Editing a minibinder against a DNA repair methyltransferase

The target is methylated-DNA--protein-cysteine methyltransferase from Chitinophagaceae, or possibly one domain of it.

Target sequence: MKKPNIQQQTPLDIQSGIPSDVPSDIPTGTPSYTHSIITPVGALTIIGDAQAINELTFKEELPVTHGPLPDTFRLCIEELEAYFAGSLQQFTFPIAQPGTAFQQTVWQQLTMIPYATTISYMQLAKRINNPKSIRAVGTTNGKNRIAIVVPCHRVIGSDGSLTGYAGGIWRKKWLLEHEIKQKFGSLELF

Starting binder sequence: FQKIPLTERQERGVERTVASFLKALGLDYKVSEIDTKYAKINRILFLYFYHEGEFVGRDAMRLNDN

This is the structural model for those sequences.
């Protein structure tokens, strides 16, 4: 069973007892796991549970979870390795990051940007029918916690500049060049 | 940007690339409304798309005859 985090209201919490009628934004007791892989752009930290990957960030910190990881992590790791090897262009493992309805709309639009393709921040704002929201769109793009898979690196400035990236502009440049190289074969790019 | 002489086949490839870009992103522009500027690096043509002077995005295509 590979579902997003299941919210269960259960009286099994012996210590305090979760109030029986509280709407469940309360942790379900689902264990959270942390793993790290080495990539050409440095360490990539994976946080999630049995239902979904919640975070994929360029961190170098440990500790990581010892012992077996859920199947979500195995699939995530396999697909990330294939992405860096150049054999995967679309991810299939489940993801879930918290955010407002506006943020979820922006991140969903990011997933529509094809491999090895970019759009401007203004065009992204227009896609959500609010060109006046370009500052909020840019902020939301930068708050994406699921790097690569939600492709915030594929959004660039109106002048073609990379402008910024939570993992650093050098990683954004690397990812964009990697996707071009792999889509078109072993071409040397800068 | 570069001024690159393209063959007719390559020009049709650019038009197809614009059309695919617009379709994939659900953009409500006609291919004829997109002004495309390009730069060649090796056998890759990088395509920069503009609509009424505003940068829209970038894609790329392989140049088979160059």
């Amino acid at each position: 069973m590979k579902k997003p985090n299941i919210q269960q209201q259960t009286p099994l919490d012996i210590q305090s007892g979760i109030p029986s009628d509280v709407p469940s934004d309360i942790p379900t007791g689902t264990p959270s796991y942390t793993h790290s892989i080495i990539t050409p752009v440095g360490a990539l930290t994976i946080i999630g549970d049995a239902q979904a990957i919640n975070e994929l960030t360029f961190k170098e910190e440990l500790p990581v979870t010892h012992g077996p990881l859920p199947d979500t992590f195995r699939l995530c790791i396999e697909e990330l390795e294939a992405y860096f090897a150049g054999s995967l262009q679309q991810f299939t493992f489940p993801i879930a990051q918290p955010g407002t309805a506006f943020q979820q709309t922006v991140w969903q639009q990011l997933t529509m940007i094809p491999y090895a393709t970019t759009i401007s921040y203004m065009q992204l704002a227009k896609r959500i029918n609010n060109p006046k929201s370009i500052r909020a769109v840019g902020t939301t793009n930068g708050k994406n916690r699921i790097a690569i898979v939600v492709p915030c690196h594929r959004v660039i400035g109106s002048d073609g500049s990379l402008t910024g990236y939570a993992g650093g502009i050098w990683r954004k440049k690397w990812l964009l060049e990697h996707e071009i190289k792999q889509k078109f074969g072993s071409l040397e790019l800068f | 940007f570069q001024k690159i002489p393209l063959t007719e086949r390559q020009e049709r490839g650019v038009e197809r690339t614009v059309a695919s870009f617009l379709k994939a992103l659900g953009l409500d522009y006609k291919v004829s409304e997109i002004d495309t500027k390009y730069a060649k690096i090796n056998r890759i043509l990088f395509l920069y798309f503009y609509h009424e002077g505003e940068f829209v995005g970038r894609d790329a295509m392989r140049l088979n005859d160059n």

Every structure and every change in binding described here is a computed prediction, not a measurement.

1. The first candidate is F55Y, in the binder's third strand, where F55 rests against target S120, I156 and S158 and hydrogen-bonds to S120 through its backbone. Given F55Y, the model would expect diminished binding. The variant cannot be placed reliably on the target, so its contacts are unknown. Tyrosine adds only a hydroxyl, which may be awkward to accommodate here. The starting design is kept.

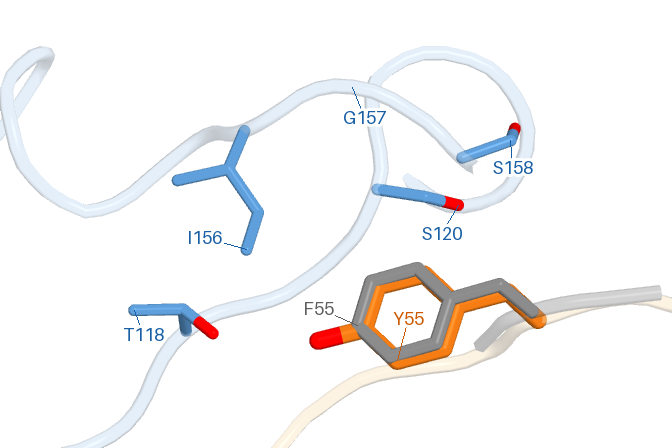
F55Y, with the old side chain in gray, the new one in orange, and target T118, S120, I156, G157 and S158 in blue. These views use one predicted model apiece and draw its polar contacts as dashes; the text goes by what most predictions agree on, which may be fewer bonds.

2. F55Y+G57Y+D59N combines that edit with two more in the same strand. Binder G57 grazes target T118, I119 and S120, and binder D59 hydrogen-bonds to target T117. With this variant, the binder is predicted to hold the target far more loosely than the starting design does. No dependable binding geometry emerges. A large ring in place of glycine could obstruct pairing with the target's strand, though its effect cannot be separated from that of D59N.

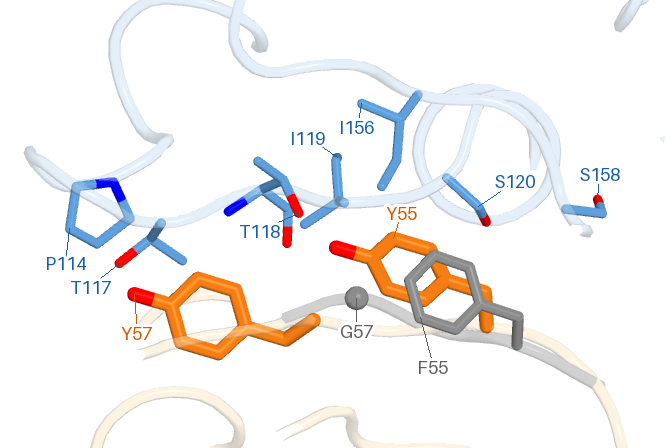
F55Y and G57Y, overlaid on the earlier design's pose, near target T117, T118, I119, S120 and I156.

3. G26A+N42H+D59Y alters two binder loops and the third strand. The backbone of G26 hydrogen-bonds to target R127, N42 has no steady partner, and D59 bonds to target T117. This candidate is expected to bind far less avidly than the best design so far. Its position on the target is uncertain. The loop may need glycine's flexibility, or tyrosine may be too bulky beside T117, but no single edit can be blamed.

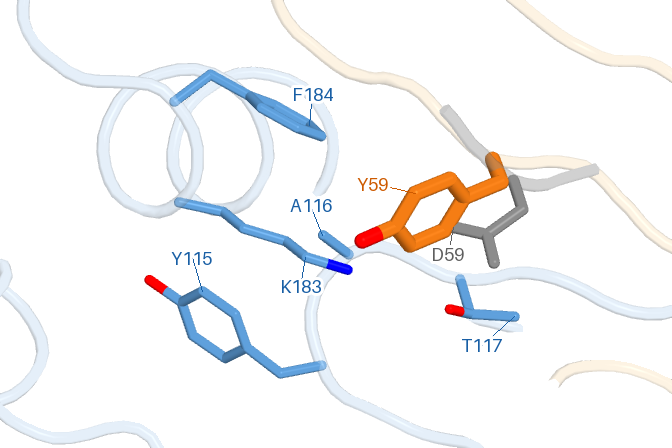
D59Y, overlaid on the earlier design's pose, with target Y115, A116, T117, K183 and F184.

4. L25E changes a leucine in the binder's first helix that nestles against target I113, P114 and I119, while its backbone hydrogen-bonds to target R127. The predicted effect of L25E is that binding gets much weaker. The model finds no convincing complex. The leucine's packing partners are all nonpolar, so glutamate would presumably have to shed its water without finding a compensating charge.

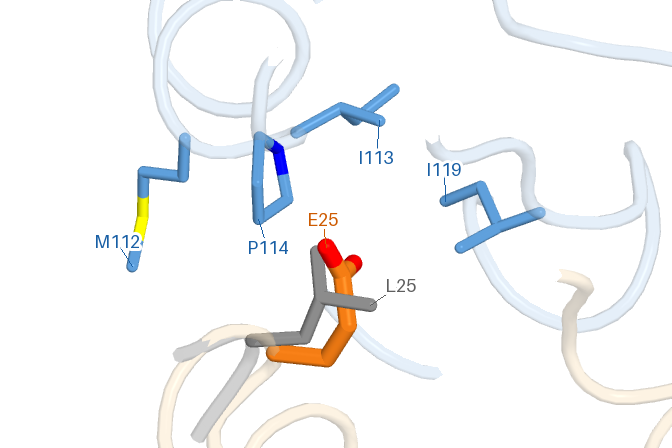
L25E, overlaid on the earlier design's pose, with target M112, I113, P114 and I119.

5. Consider I44V+F46Y+V56I. In the binder's second strand, I44 touches target F184 and F46 touches target I180; in the third, V56 pairs its backbone with that of target S120 and leans on target Q123. Together the edits worsen predicted binding, and the new contacts cannot be assigned. Each is conservative, which suggests that at least one of these sites is sensitive to small changes in shape or polarity.

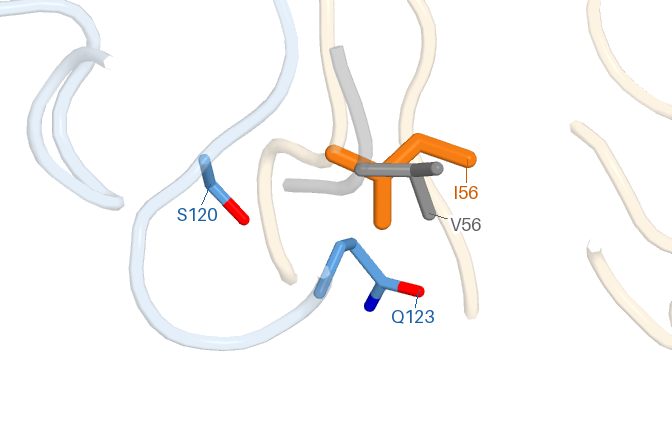
V56I beside target S120 and Q123.

6. R58M replaces an arginine in the binder's third strand whose backbone hydrogen-bonds to target T118. Given R58M, the model would expect greatly diminished binding. It offers no trustworthy arrangement of the two chains. Methionine could make the same backbone bonds, so those contacts do not explain the loss; arginine's charge or polar tip may matter in its own right.

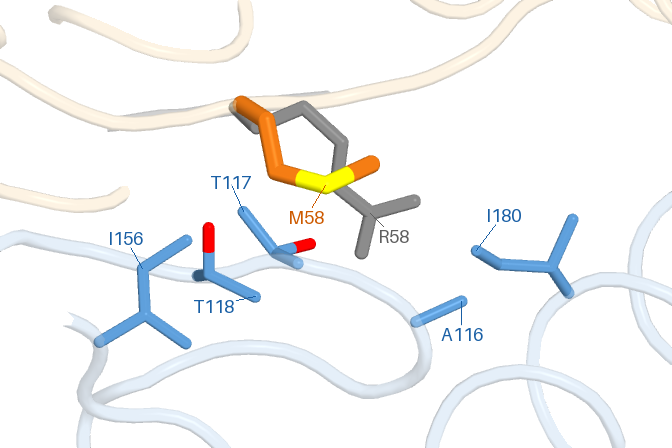
R58M with target A116, T117, T118, I156 and I180.

7. L27Y falls in the binder loop after the first helix, where L27 lies against target Q123 and R127. Once tyrosine is in place, the binder is expected to grip the target much more loosely. The bound structure is left unresolved. A long, rigid ring may not fit where leucine meets the target's helix. The starting design remains the best design so far.

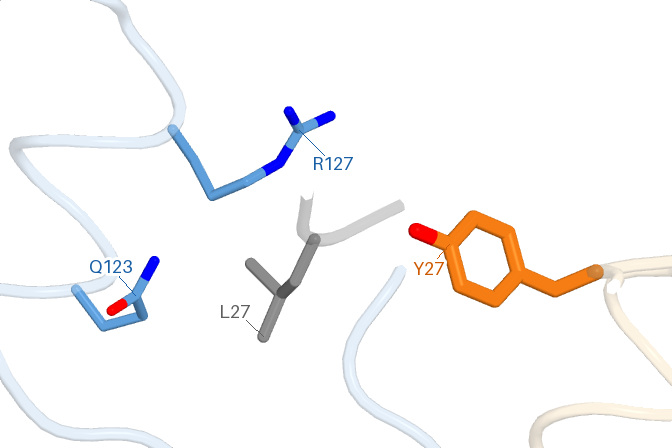
L27Y, overlaid on the earlier design's pose, beside target Q123 and R127.

8. Y48D edits a residue of the binder's second strand that has no lasting contact with the target. The Y48D variant is predicted to bind more avidly than the best design so far. D48 also stays clear of the target, but contacts appear elsewhere: binder I41 meets target L189, and binder R58 reaches target I156 and hydrogen-bonds to the backbone of target G160. The benefit therefore seems indirect, perhaps through an adjustment of the binder's sheet or its charge. Y48D is carried forward.

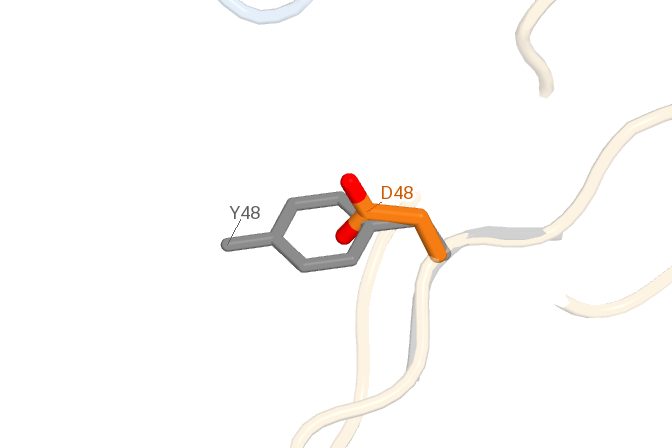
Y48D, with no target residue near enough to be drawn.

9. F21Y+T36I+N42D spans the binder's first helix, first strand and a loop. F21 sits against target T117 and I119, T36 has no steady contact, and N42 now brushes target E188 and L189. The computed effect is that binding gets much stronger. Y21 still touches T117 and exchanges the I119 contact for a hydrogen bond to the backbone of target T118, while I36 and D42 make no steady contact. A hydroxyl satisfying an exposed backbone group is a plausible source of the gain, although F21Y is not tested alone. All three edits are carried forward.

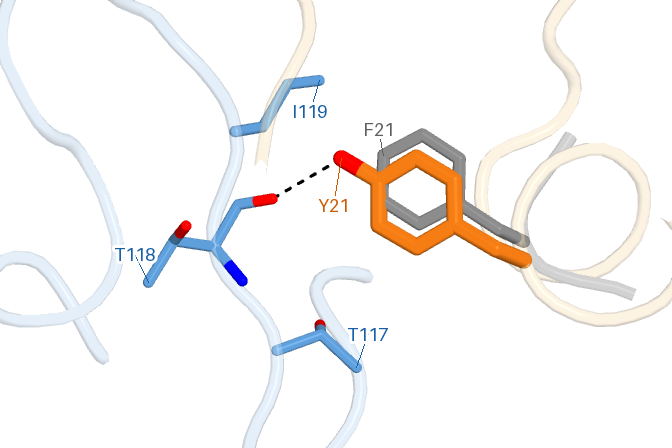
F21Y with target T117, T118 and I119.

10. Consider Y21G+F46D+M61Y. Binder Y21 engages target T117 and T118, binder F46 covers target I180, and binder M61, in the third strand, skims target F184. The combination sharply worsens predicted binding. G21 has no steady contact, D46 scarcely reaches I180, and Y61 only skims F184. The binder also shifts, so that its L25 leaves target I113 and P114 and its L27 leaves target R127. Removing two aromatic side chains probably takes away supports that hold the rest in place. The edits are dropped.

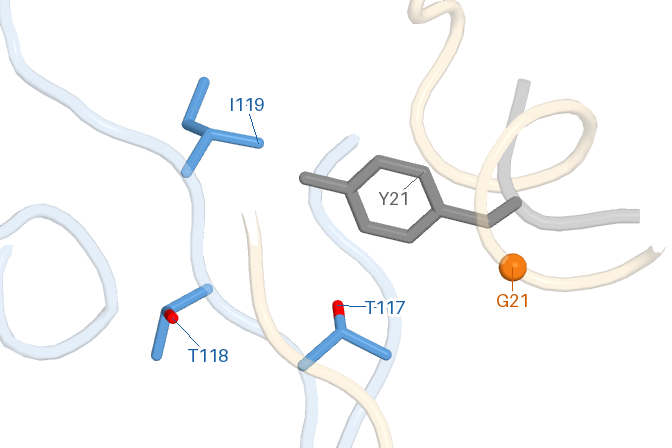
Y21G with target T117, T118 and I119.

11. L25W+F55N+D59L changes three binder residues at the interface. L25 occupies the target's I113, P114 and I119 patch, F55 lies across target S120, I156, S158 and G160, and D59 rests on target T117. Given these edits, the model would expect severely diminished binding. It cannot settle on a placement for the binder. Tryptophan may overfill the leucine's site, and asparagine may cover too little of the phenylalanine's, but the individual effects are unknown.

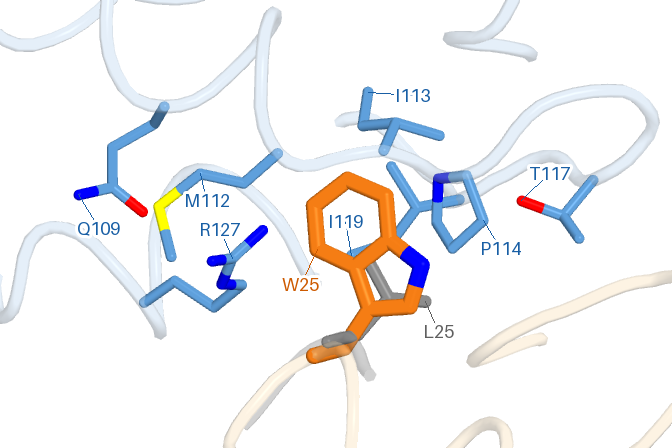
L25W, overlaid on the earlier design's pose, near target M112, I113, P114, I119 and R127.

12. R58L returns to the binder's third-strand arginine, which now touches target I156 and G160 and hydrogen-bonds to the G160 backbone, besides pairing with target T118. With leucine there, the binder is predicted to hold the target far more loosely. No reliable complex is obtained. Since both methionine and leucine fare badly, nonpolar bulk appears to be a poor substitute for arginine's long, charged, hydrogen-bonding side chain.

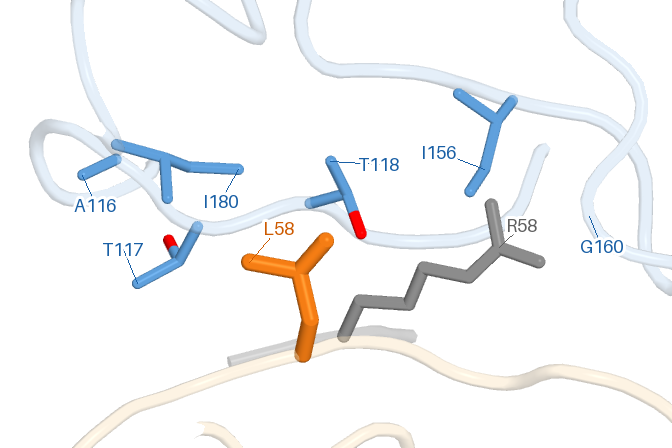
R58L near target T117, T118, I156, G160 and I180.

13. D42K reverses the charge of a binder loop residue that has no steady target partner. The D42K variant is predicted to bind more avidly than the best design so far. K42 makes only glancing contact with target E188, with no salt bridge evident. A positive charge near that glutamate may turn repulsion into attraction, which would imply that candidate 9 owes its gain to edits other than N42D. D42K is carried forward.

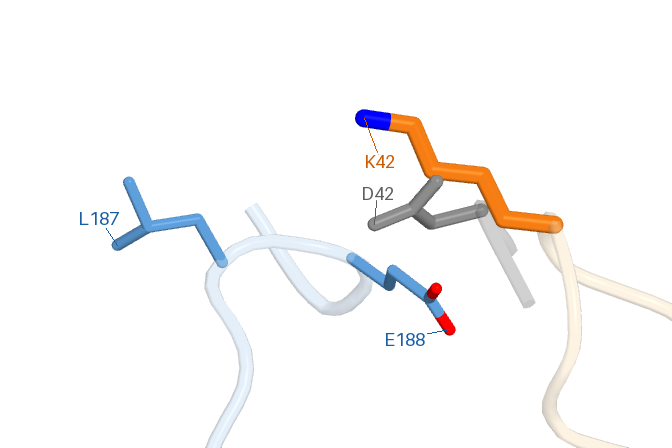
D42K near target L187 and E188.

14. R43E makes the opposite charge reversal at the next binder position, where R43 has no persistent contact with the target. The expected effect is that binding gets neither appreciably stronger nor weaker. E43 is equally unengaged, suggesting that charge in this loop matters according to where the side chain points. R43 is retained.

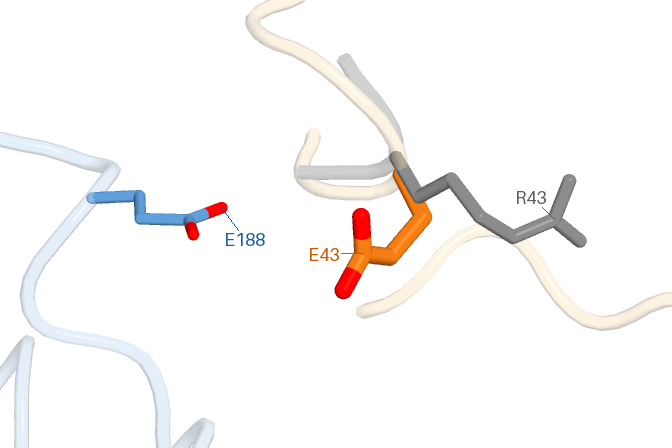
R43E with target E188.

15. Consider Y29W+R43G+F55Y. Binder Y29, in a loop, touches and hydrogen-bonds to target Q123, binder R43 has no steady partner, and binder F55 covers target S120, I156, S158 and G160. This candidate worsens predicted binding. W29 only grazes Q123, G43 stays unengaged, and Y55 keeps the phenylalanine's contacts except G160. Binder L25 gains packing against target R127, but binder G26 loses its bond to that residue, and binder L27 and E54 part from target I119 and M122, respectively. The lost Q123 bond may contribute, as may F55Y, which is unfavorable alone in candidate 1.

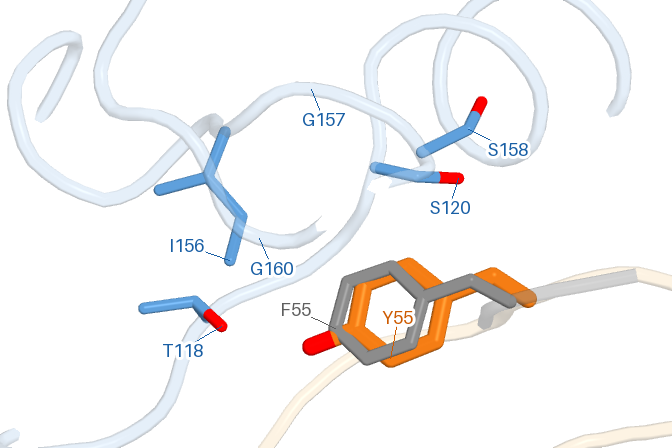
F55Y with target T118, S120, I156, G157, S158 and G160.

The best design overall is candidate 13, which differs from the start by F21Y+T36I+N42K+Y48D. It is predicted to bind far better than the starting design, and its interface is modelled with confidence.

Final binder sequence: FQKIPLTERQERGVERTVASYLKALGLDYKVSEIDIKYAKIKRILFLDFYHEGEFVGRDAMRLNDN

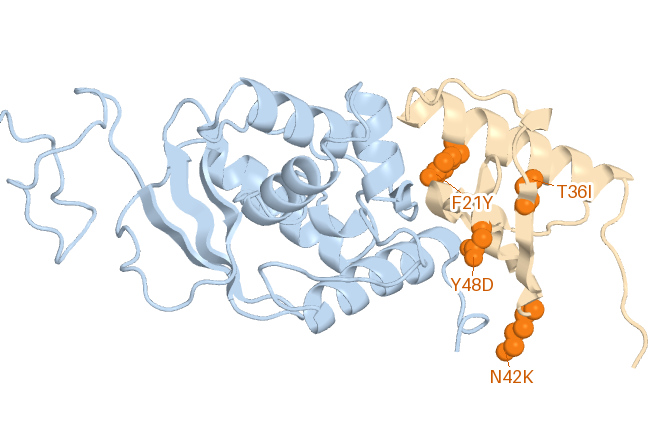
The whole final complex, with the target in pale blue, the binder in pale orange, and the side chains that differ from the start as orange spheres.

The predictions favor a binder that pairs a strand with target T118 to S120, here through the backbones of V56 and R58, and surrounds that pairing with well-fitted side chains. On that binder strand they prefer phenylalanine at 55 and arginine at 58, both reaching target I156 and G160, while E54 and D59 form salt bridges with target K126 and K183. From the binder's helix and following loop, they favor leucine at 25 for the nonpolar patch of target I113, P114 and I119, and leucine over tyrosine at 27. Tyrosines at binder 21 and 29 supply hydrogen bonds to target T118 and Q123, though the evidence for them comes from combined edits. Nonpolar binder residues I44, F46 and A60 cover target I180 and F184. Outside the main contacts, lysine at binder 42 and aspartate at 48 each improve predicted binding.

The predictions argue against a negative charge at binder 25, a nonpolar replacement for R58, and tyrosine at 27 or 55. Less directly, they caution against enlarging the binder's glycines at 26 and 57 or stripping its aromatic rings from 21 and 46.